Mutating a nanobody against the UPF0102 protein H0W16_04195

The target, UPF0102 protein H0W16_04195 from Actinomycetota, possibly as a single domain: MNHGERAAARHYRLRGYRIVGANVRAGGHELDLVVRRGRRLVFVEVKERARDGFGGAAGAVDREKRRRVRRAAASWMQANPESAELEIGFEVAAITDGRLERLAFDMLEE

The starting binder, a nanobody (VHH): AVQLQASGGGFVQPGGSLRLSCAASGFTSDDYDDNWFRQAPGKEREFVSEILYRGGSKYYADSVKGRFTISRDNSKNTVYLQMNSLRAEDTATYYCAKESGFVGPAGPEDYWGQGTQVTVSS

Predicted starting complex, target first:
């Protein structure tokens, strides 16, 4: 895991999540983090950007990237059938200038 | 000095409702995720609910989903937890927190309110 991914993993652990996958290949794609808290399973795309590009970190997860992450998640879930009973979420962990912000995929502009 | 003041706890019968408030003062920005945690005697502190700064996404622990609602009123710098259909197992001290995303060596800079007691008689 790179520096940003380690920071994100720590951030989720401190919020009660368990890391169930990191840098996992599924469906021809790499999933940065897969985290779980109770019945909630979240696929996390980690992005780190320079300060002056605020739209950059969140904006770097464009529509095509989000589509690929969702497809990779579906493949991962087929390989992990217990996940069928979980609530599935998708988030960006955007790190800008030493600060991590969580944003749900549904809140990203297209 | 920054301060979080949790209030609204009390004694209530099963099936009843309470609304907790967490009033913030002294904060110069609003870029925190807001959280509620609780701790019953002899148990570890557990997550109850959160509302994210970016986008306002809301999440709940399995045990409270469908019964509790988190909300935020930025004009009053106050976060709320509406608790309906209360049960004996909801008895705990409830804490509000503002969690920064700072990823420095000491970990995130988090601010915690004083707890407010919720007691649900069986």
């Amino acid at each position: 895991m790179n520096h940003g991914e380690r920071a994100a993993a720590r951030h989720y652990r401190l919020r009660g999540y368990r890391i169930v996958g990191a840098n996992v290949r599924a469906g021809g794609h790499e999933l940065d983090l897969v985290v779980r808290r109770g019945r909630r399973l979240v696929f996390v795309e980690v992005k780190e950007r320079a300060r002056d590009g605020f739209g950059g970190a969140a904006g770097a997860v464009d529509r095509e990237k989000r589509r690929r992450v969702r497809r990779a998640a579906a493949s991962w879930m087929q390989a992990n059938p217990e996940s069928a009973e979980l609530e599935i979420g998708f988030e960006v962990a955007a790190i800008t200038d030493g600060r991590l912000e969580r944003l749900a995929f549904d809140m990203l502009e297209e | 000095a920054v301060q979080l003041q949790a209030s609204g706890g009390g004694f209530v019968q099963p099936g009843g409702s309470l609304r907790l408030s967490c009033a913030a003062s002294g904060f110069t920005s609003d870029d925190y995720d807001d959280n509620w945690f609780r701790q019953a005697p002899g148990k570890e502190r557990e997550f109850v609910s959160e509302i994210l700064y970016r986008g306002g996404s809301k999440y709940y622990a399995d045990s409270v989903k469908g019964r509790f609602t988190i909300s935020r009123d930025n004009s009053k710098n106050t976060v709320y937890l509406q608790m309906n259909s209360l049960r004996a197992e909801d008895t705990a001290t409830y804490y509000c927190a503002k969690e920064s995303g700072f990823v420095g060596p000491a970990g995130p800079e988090d601010y915690w309110g004083q707890g407010t007691q919720v007691t649900v008689s069986s």

The site on the target is rich in arginine. A helix presents Ala7, Arg10, Leu14 and Arg15, while strands and loops supply Arg37, Arg39, Arg40, Glu87, Glu91 and the stretch from Gly98 to Ala104. Residues are numbered sequentially along each chain, not by an antibody scheme. Every structure and outcome here reflects a computed view of the interface, with nothing measured at the bench.

Binder Tyr59, in CDR2, hydrogen-bonds to target Arg40 and Glu91 and rests against Arg40. Val103, in CDR3, sits against target Ala7 and Gly98, bonding backbone to backbone with the latter. What does p.Tyr59Glu + p.Val103Asn do? This mutant greatly underperforms the starting design in silico and yields no reliable pose. Losing aromatic and aliphatic packing together is a plausible cause, but the effects of the two mutations cannot be separated.

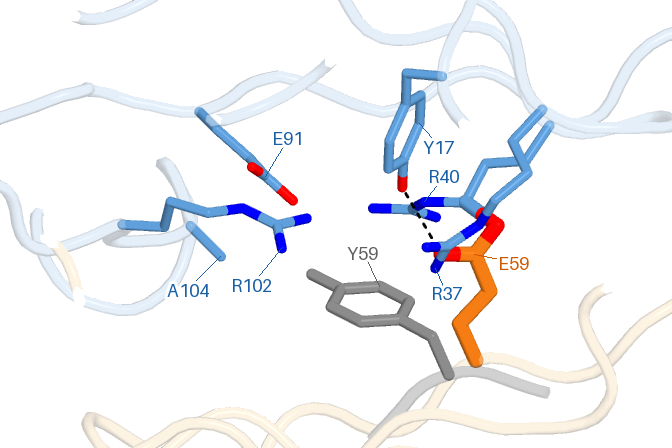
Close-up of p.Tyr59Glu with target Arg37, Arg40 and Glu91, showing the old side chain in gray, the new in orange and target residues in blue. The close-ups each come from a single predicted structure, whose polar contacts are dashed; the text goes by what most predictions agree on, which may be fewer bonds.

Ser57 in the binder's CDR2 only grazes target Ala104 and Met107. How does p.Ser57Glu fare? It underperforms the running best, still the starting design, and its placement is uncertain. A longer, charged side chain probably suits these nonpolar neighbors poorly, however many arginines lie elsewhere.

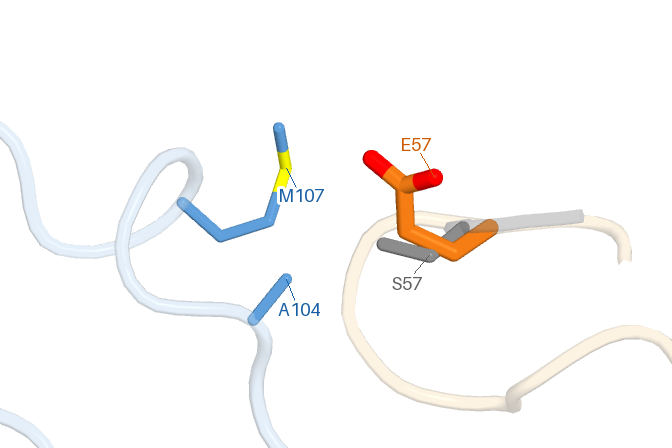
The p.Ser57Glu mutation beside target Ala104 and Met107.

What follows from p.Val103Phe, which enlarges the binder valine lying against target Ala7 and Gly98? The mutant underperforms in silico, with no dependable pose to inspect. Phenylalanine is still hydrophobic, so the likely trouble is shape: a ring may not fit while the backbone stays bonded to Gly98.

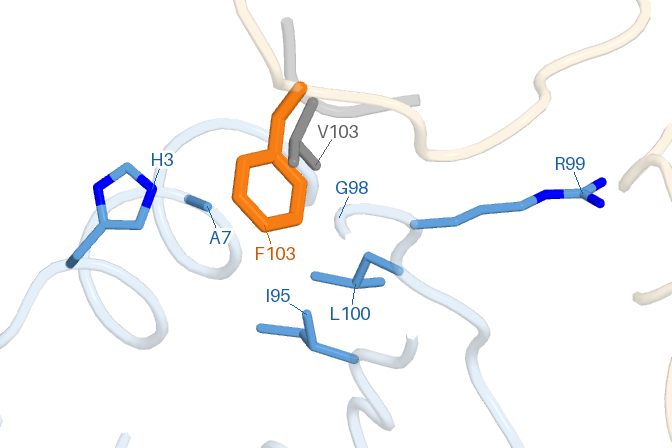
The p.Val103Phe mutation among target Ala7, Ile95, Gly98 and Leu100.

Binder Leu52, in CDR2, leans on target Arg102. How does p.Leu52Trp compare with the running best? It underperforms, and the binder cannot be placed with confidence. Tryptophan can stack on arginine, but this spot may lack room for its bulky ring.

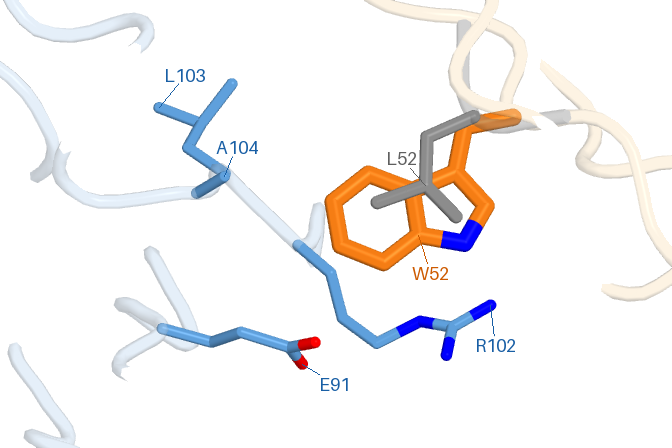
The p.Leu52Trp mutation with target Glu91, Arg102 and Ala104.

Arg54 in CDR2 forms a salt bridge with target Glu101 and lies against both Glu101 and Leu103. What is the effect of p.Arg54His? In silico it underperforms by a wide margin. No trustworthy pose emerges, but histidine is shorter and mostly neutral, so it probably supplies neither the reach nor the charge for that bridge.

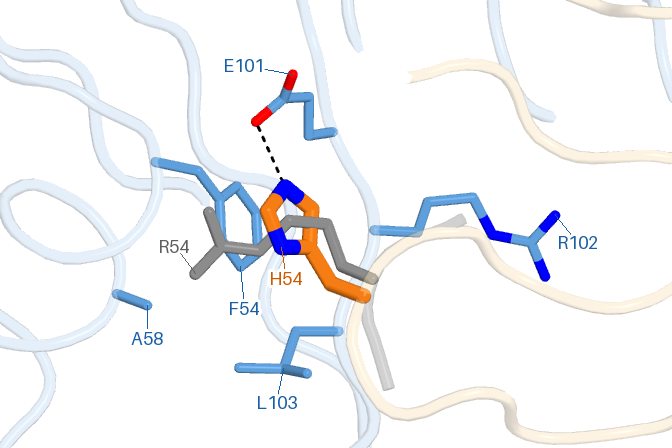
The p.Arg54His mutation near target Phe54, Glu101 and Leu103.

What happens with p.Ser57Trp, at the binder serine that brushes target Ala104 and Met107? This mutant underperforms severely and has no settled pose. Since glutamate also hurts here and the larger tryptophan hurts more, limited space is a likelier common explanation than charge.

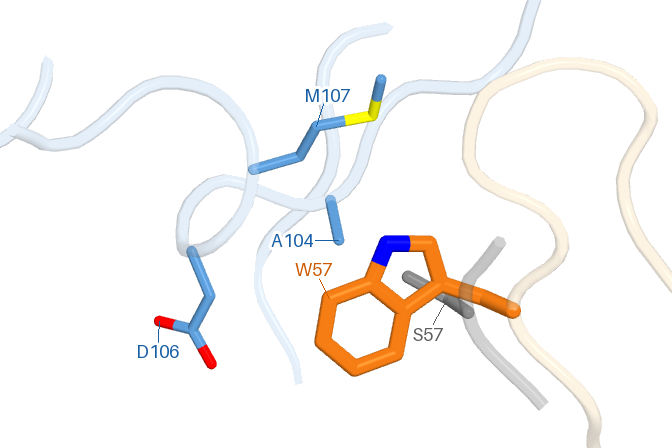
The p.Ser57Trp mutation with target Ala104, Asp106 and Met107.

Binder Glu50, in CDR2, makes salt bridges with target Arg37 and Arg102. Where does p.Glu50Leu land? Far below the running best in silico, so the starting design stays. The new contacts are unknown, but leucine cannot offset either arginine's charge, which probably accounts for the loss.

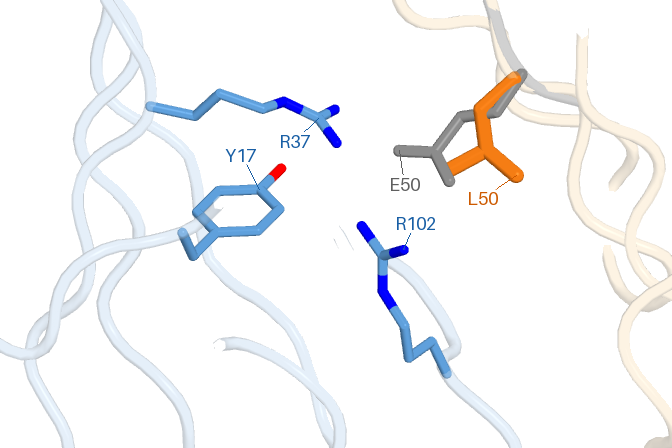
The p.Glu50Leu mutant laid onto the earlier design's pose, with target Tyr17, Arg37 and Arg102.

Gly104 in CDR3 makes only glancing contact with target Arg10. What does p.Gly104Asp bring? The mutant outperforms the starting design in silico and becomes the running best. Asp104 itself has no persistent partner on the target. Elsewhere, binder Asp31 gains a backbone hydrogen bond to target Arg99, and binder Pro108 loses its packing against target Leu14. The contacts do not clearly explain the gain; added negative charge near a basic surface, or a less flexible loop, might contribute.

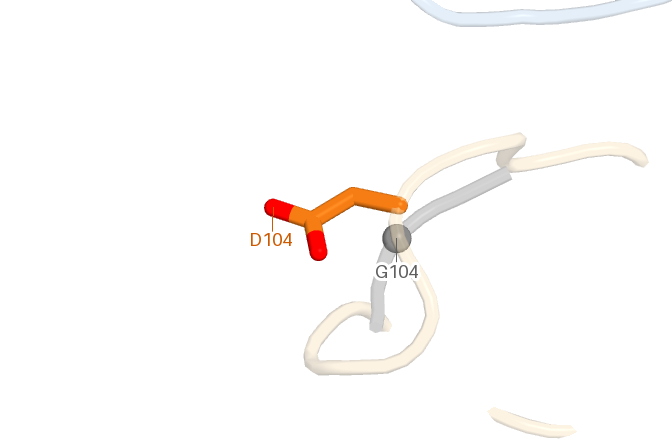
The p.Gly104Asp mutation, with no target residue near enough to draw.

Binder Tyr32, in CDR1, skims target Arg99, while Gly101, in CDR3, shares a backbone hydrogen bond with target Leu100. How does p.Tyr32Phe + p.Gly101Arg perform? It heavily underperforms the running best, and no pose can be trusted. Arginine may disturb the backbone pairing and brings positive charge close to target Arg15 and Arg99, though the lost tyrosine hydroxyl could also matter.

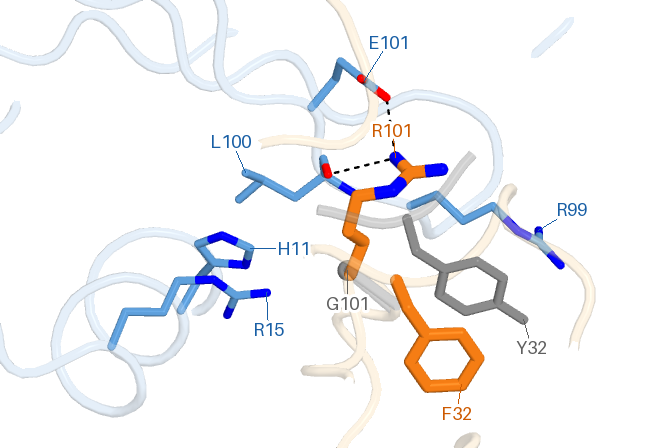
The p.Tyr32Phe + p.Gly101Arg pair with target Arg15, Arg99 and Leu100.

With Asp104 now in the binder, what does p.Glu50Leu do at the glutamate bridging target Arg37 and Arg102? Once more it greatly underperforms in silico, without a reliable pose. An acid elsewhere on the binder apparently cannot replace one positioned at these arginines.

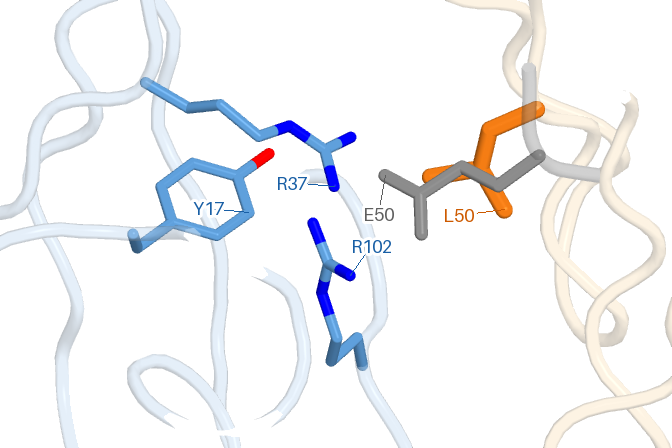
The p.Glu50Leu mutation beside target Tyr17, Arg37 and Arg102.

Glu99 in CDR3 lies along target Arg15 and forms a salt bridge with it. What comes of shortening it through p.Glu99Asp? This mutant outperforms the running best, and Asp99 is carried forward with Asp104. The salt bridge survives, although the packing against Arg15 goes. Aspartate has one fewer rotatable bond, so it may make the same charge pair with less loss of freedom.

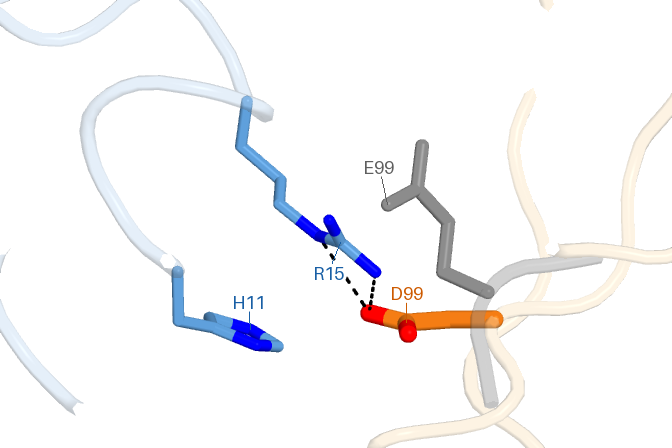
The p.Glu99Asp mutation with target His11 and Arg15.

Binder Pro105, in CDR3, rests on target Arg10. How does p.Pro105Glu turn out? It runs about level in silico and is not kept. Glu105 finds no lasting target contact, so an acid near an arginine does not guarantee a salt bridge. General electrostatic attraction may roughly offset the lost packing, or the position may matter little.

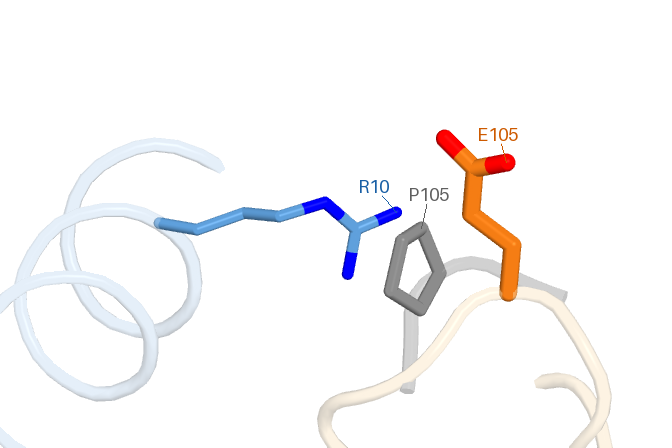
The p.Pro105Glu mutation near target Arg10.

What does p.Gly101Ala do by adding a methyl group to the binder glycine that pairs with the backbone of target Leu100? It underperforms the running best by a large margin. Ala101 keeps the backbone bond and adds packing against target Arg99, so the contacts alone do not explain the drop. The loop may need a backbone shape that glycine adopts most easily.

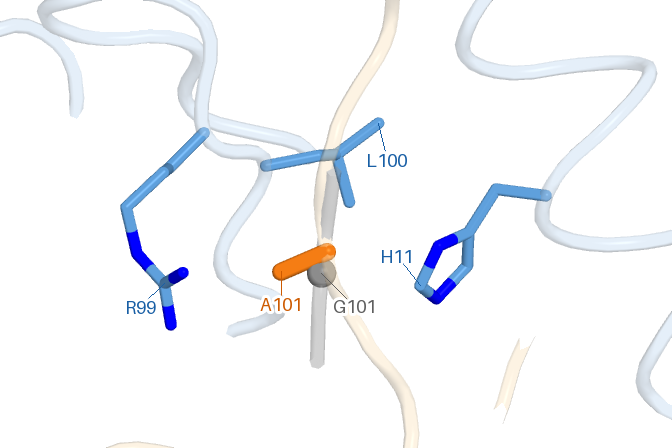
The p.Gly101Ala mutation with target His11, Arg99 and Leu100.

And how does p.Gly101His fare at the same glycine, the backbone partner of target Leu100? It underperforms in silico, though less than alanine does. His101 retains the pairing, adds a hydrogen bond to the Leu100 backbone and presses against target Arg99 and Glu101. Binder Tyr59 recovers a hydrogen bond to target Glu91 that had lapsed, while binder Asp31 loses its backbone bond to Arg99. The penalty does not simply follow size: giving up glycine seems costly, and histidine's extra contacts may repay part of it.

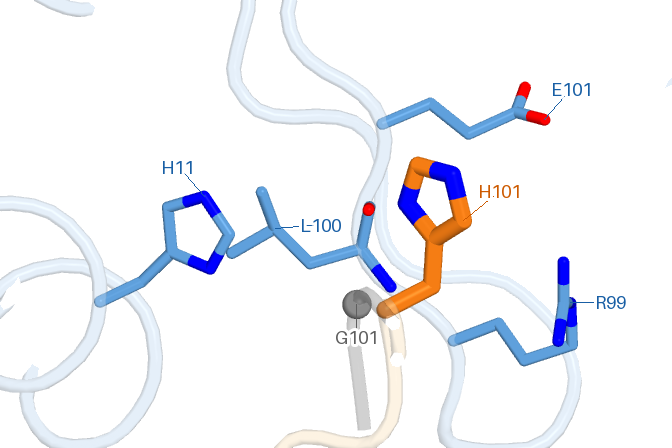
The p.Gly101His mutation with target Arg99, Leu100 and Glu101.

Neither Ala106 nor Glu109, both in CDR3, touches the target consistently. What results from p.Ala106Gly + p.Glu109Tyr? The pair outperforms the running best in silico, and both mutations are kept. Gly106 still has no steady partner, and Tyr109 only brushes target Arg15. Elsewhere, binder Asp31 gains packing against target Arg99, binder Lys65 does so against target Glu87, and binder Tyr59 regains its hydrogen bond to target Glu91. Binder Asp110 loses its salt bridge with Arg15. The benefit may come from a subtle reseating of the nanobody, and neither mutation can be credited alone.

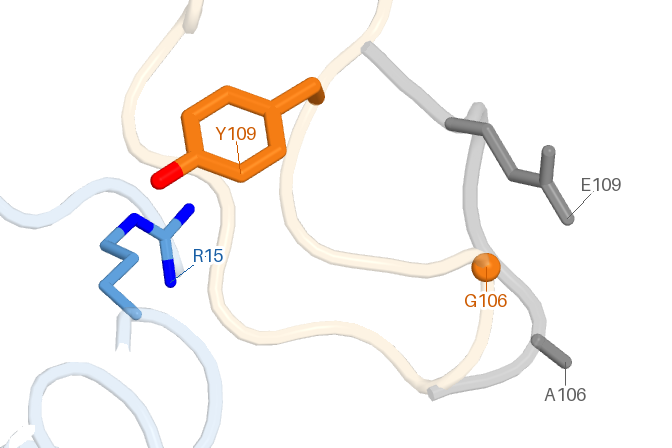
The p.Ala106Gly + p.Glu109Tyr pair with target Arg15, the old binder laid onto the new pose.

Tyr53 in CDR2 lightly touches target Glu101. What is the result of p.Tyr53Arg? The mutant underperforms and is set aside. Arg53 settles against Glu101 without forming a salt bridge, while binder Asp31 loses its salt bridge, backbone hydrogen bond and packing with target Arg99. The new arginine may compete for Asp31 or repel Arg99, costing more than the local contact adds.

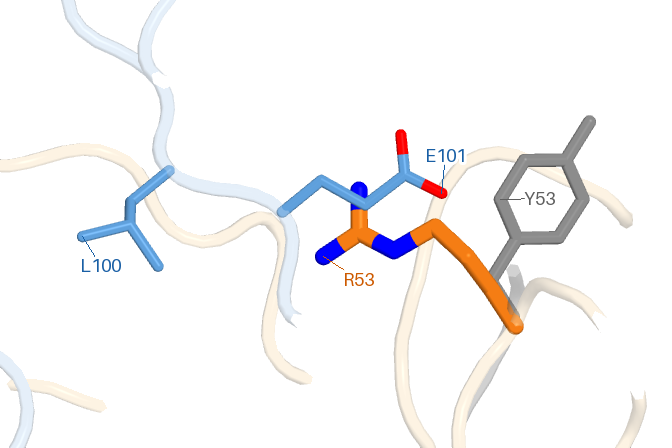
The p.Tyr53Arg mutation beside target Leu100 and Glu101.

Binder Asp110, in CDR3, now has no stable contact with the target. What does p.Asp110Phe change? In silico it roughly matches the running best, which stays in place. Phe110 lies against target Leu14 and Arg15, binder Tyr109 hydrogen-bonds to target Arg10 and touches Leu14, and binder Val103 reaches target Ile95. In exchange, binder Asp31, Lys65 and Pro108 lose their packing against target Arg99, Glu87 and Leu14, respectively. The gains and losses appear to cancel.

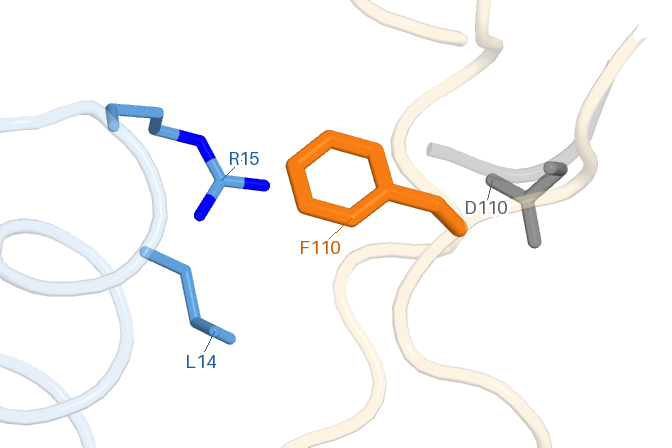
The p.Asp110Phe mutation with target Leu14 and Arg15.

The best design overall carries p.Glu99Asp + p.Gly104Asp + p.Ala106Gly + p.Glu109Tyr, all in CDR3. It far outperforms the start in silico, and its interface is predicted with confidence.

Its sequence: AVQLQASGGGFVQPGGSLRLSCAASGFTSDDYDDNWFRQAPGKEREFVSEILYRGGSKYYADSVKGRFTISRDNSKNTVYLQMNSLRAEDTATYYCAKDSGFVDPGGPYDYWGQGTQVTVSS

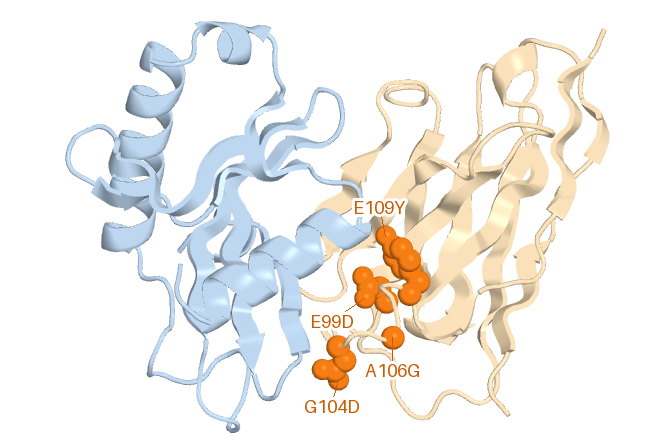
The whole final complex, with the target in pale blue, the binder in pale orange and side chains that differ from the start as orange spheres.

For this target, the predictions favor well-placed charge partners. Binder Asp31 meets target Arg99, Glu50 meets Arg37 and Arg102, and the short acid Asp99 meets Arg15. On the binder's basic side, Arg54 and Lys65 pair with target Glu101 and Glu87. Around these, binder Phe47, Leu52, Tyr59 and Asp62 lie against target Arg37, Arg102, Arg40 and Arg39, respectively, though the framework positions among these contacts are untested.

The predictions also favor a CDR3 whose backbone bonds to target Leu100 and Gly98, with glycine at binder position 101 and a compact valine at 103. Further along that loop, they prefer Asp104 and the combination of Gly106 with Tyr109, despite little direct contact. They disfavor removing the charge at binder positions 50 or 54, adding bulk at 52, 57 or 103, replacing Gly101, and putting arginine at 53. A new local contact is not enough in these models, and has to be weighed against whatever the rest of the interface gives up.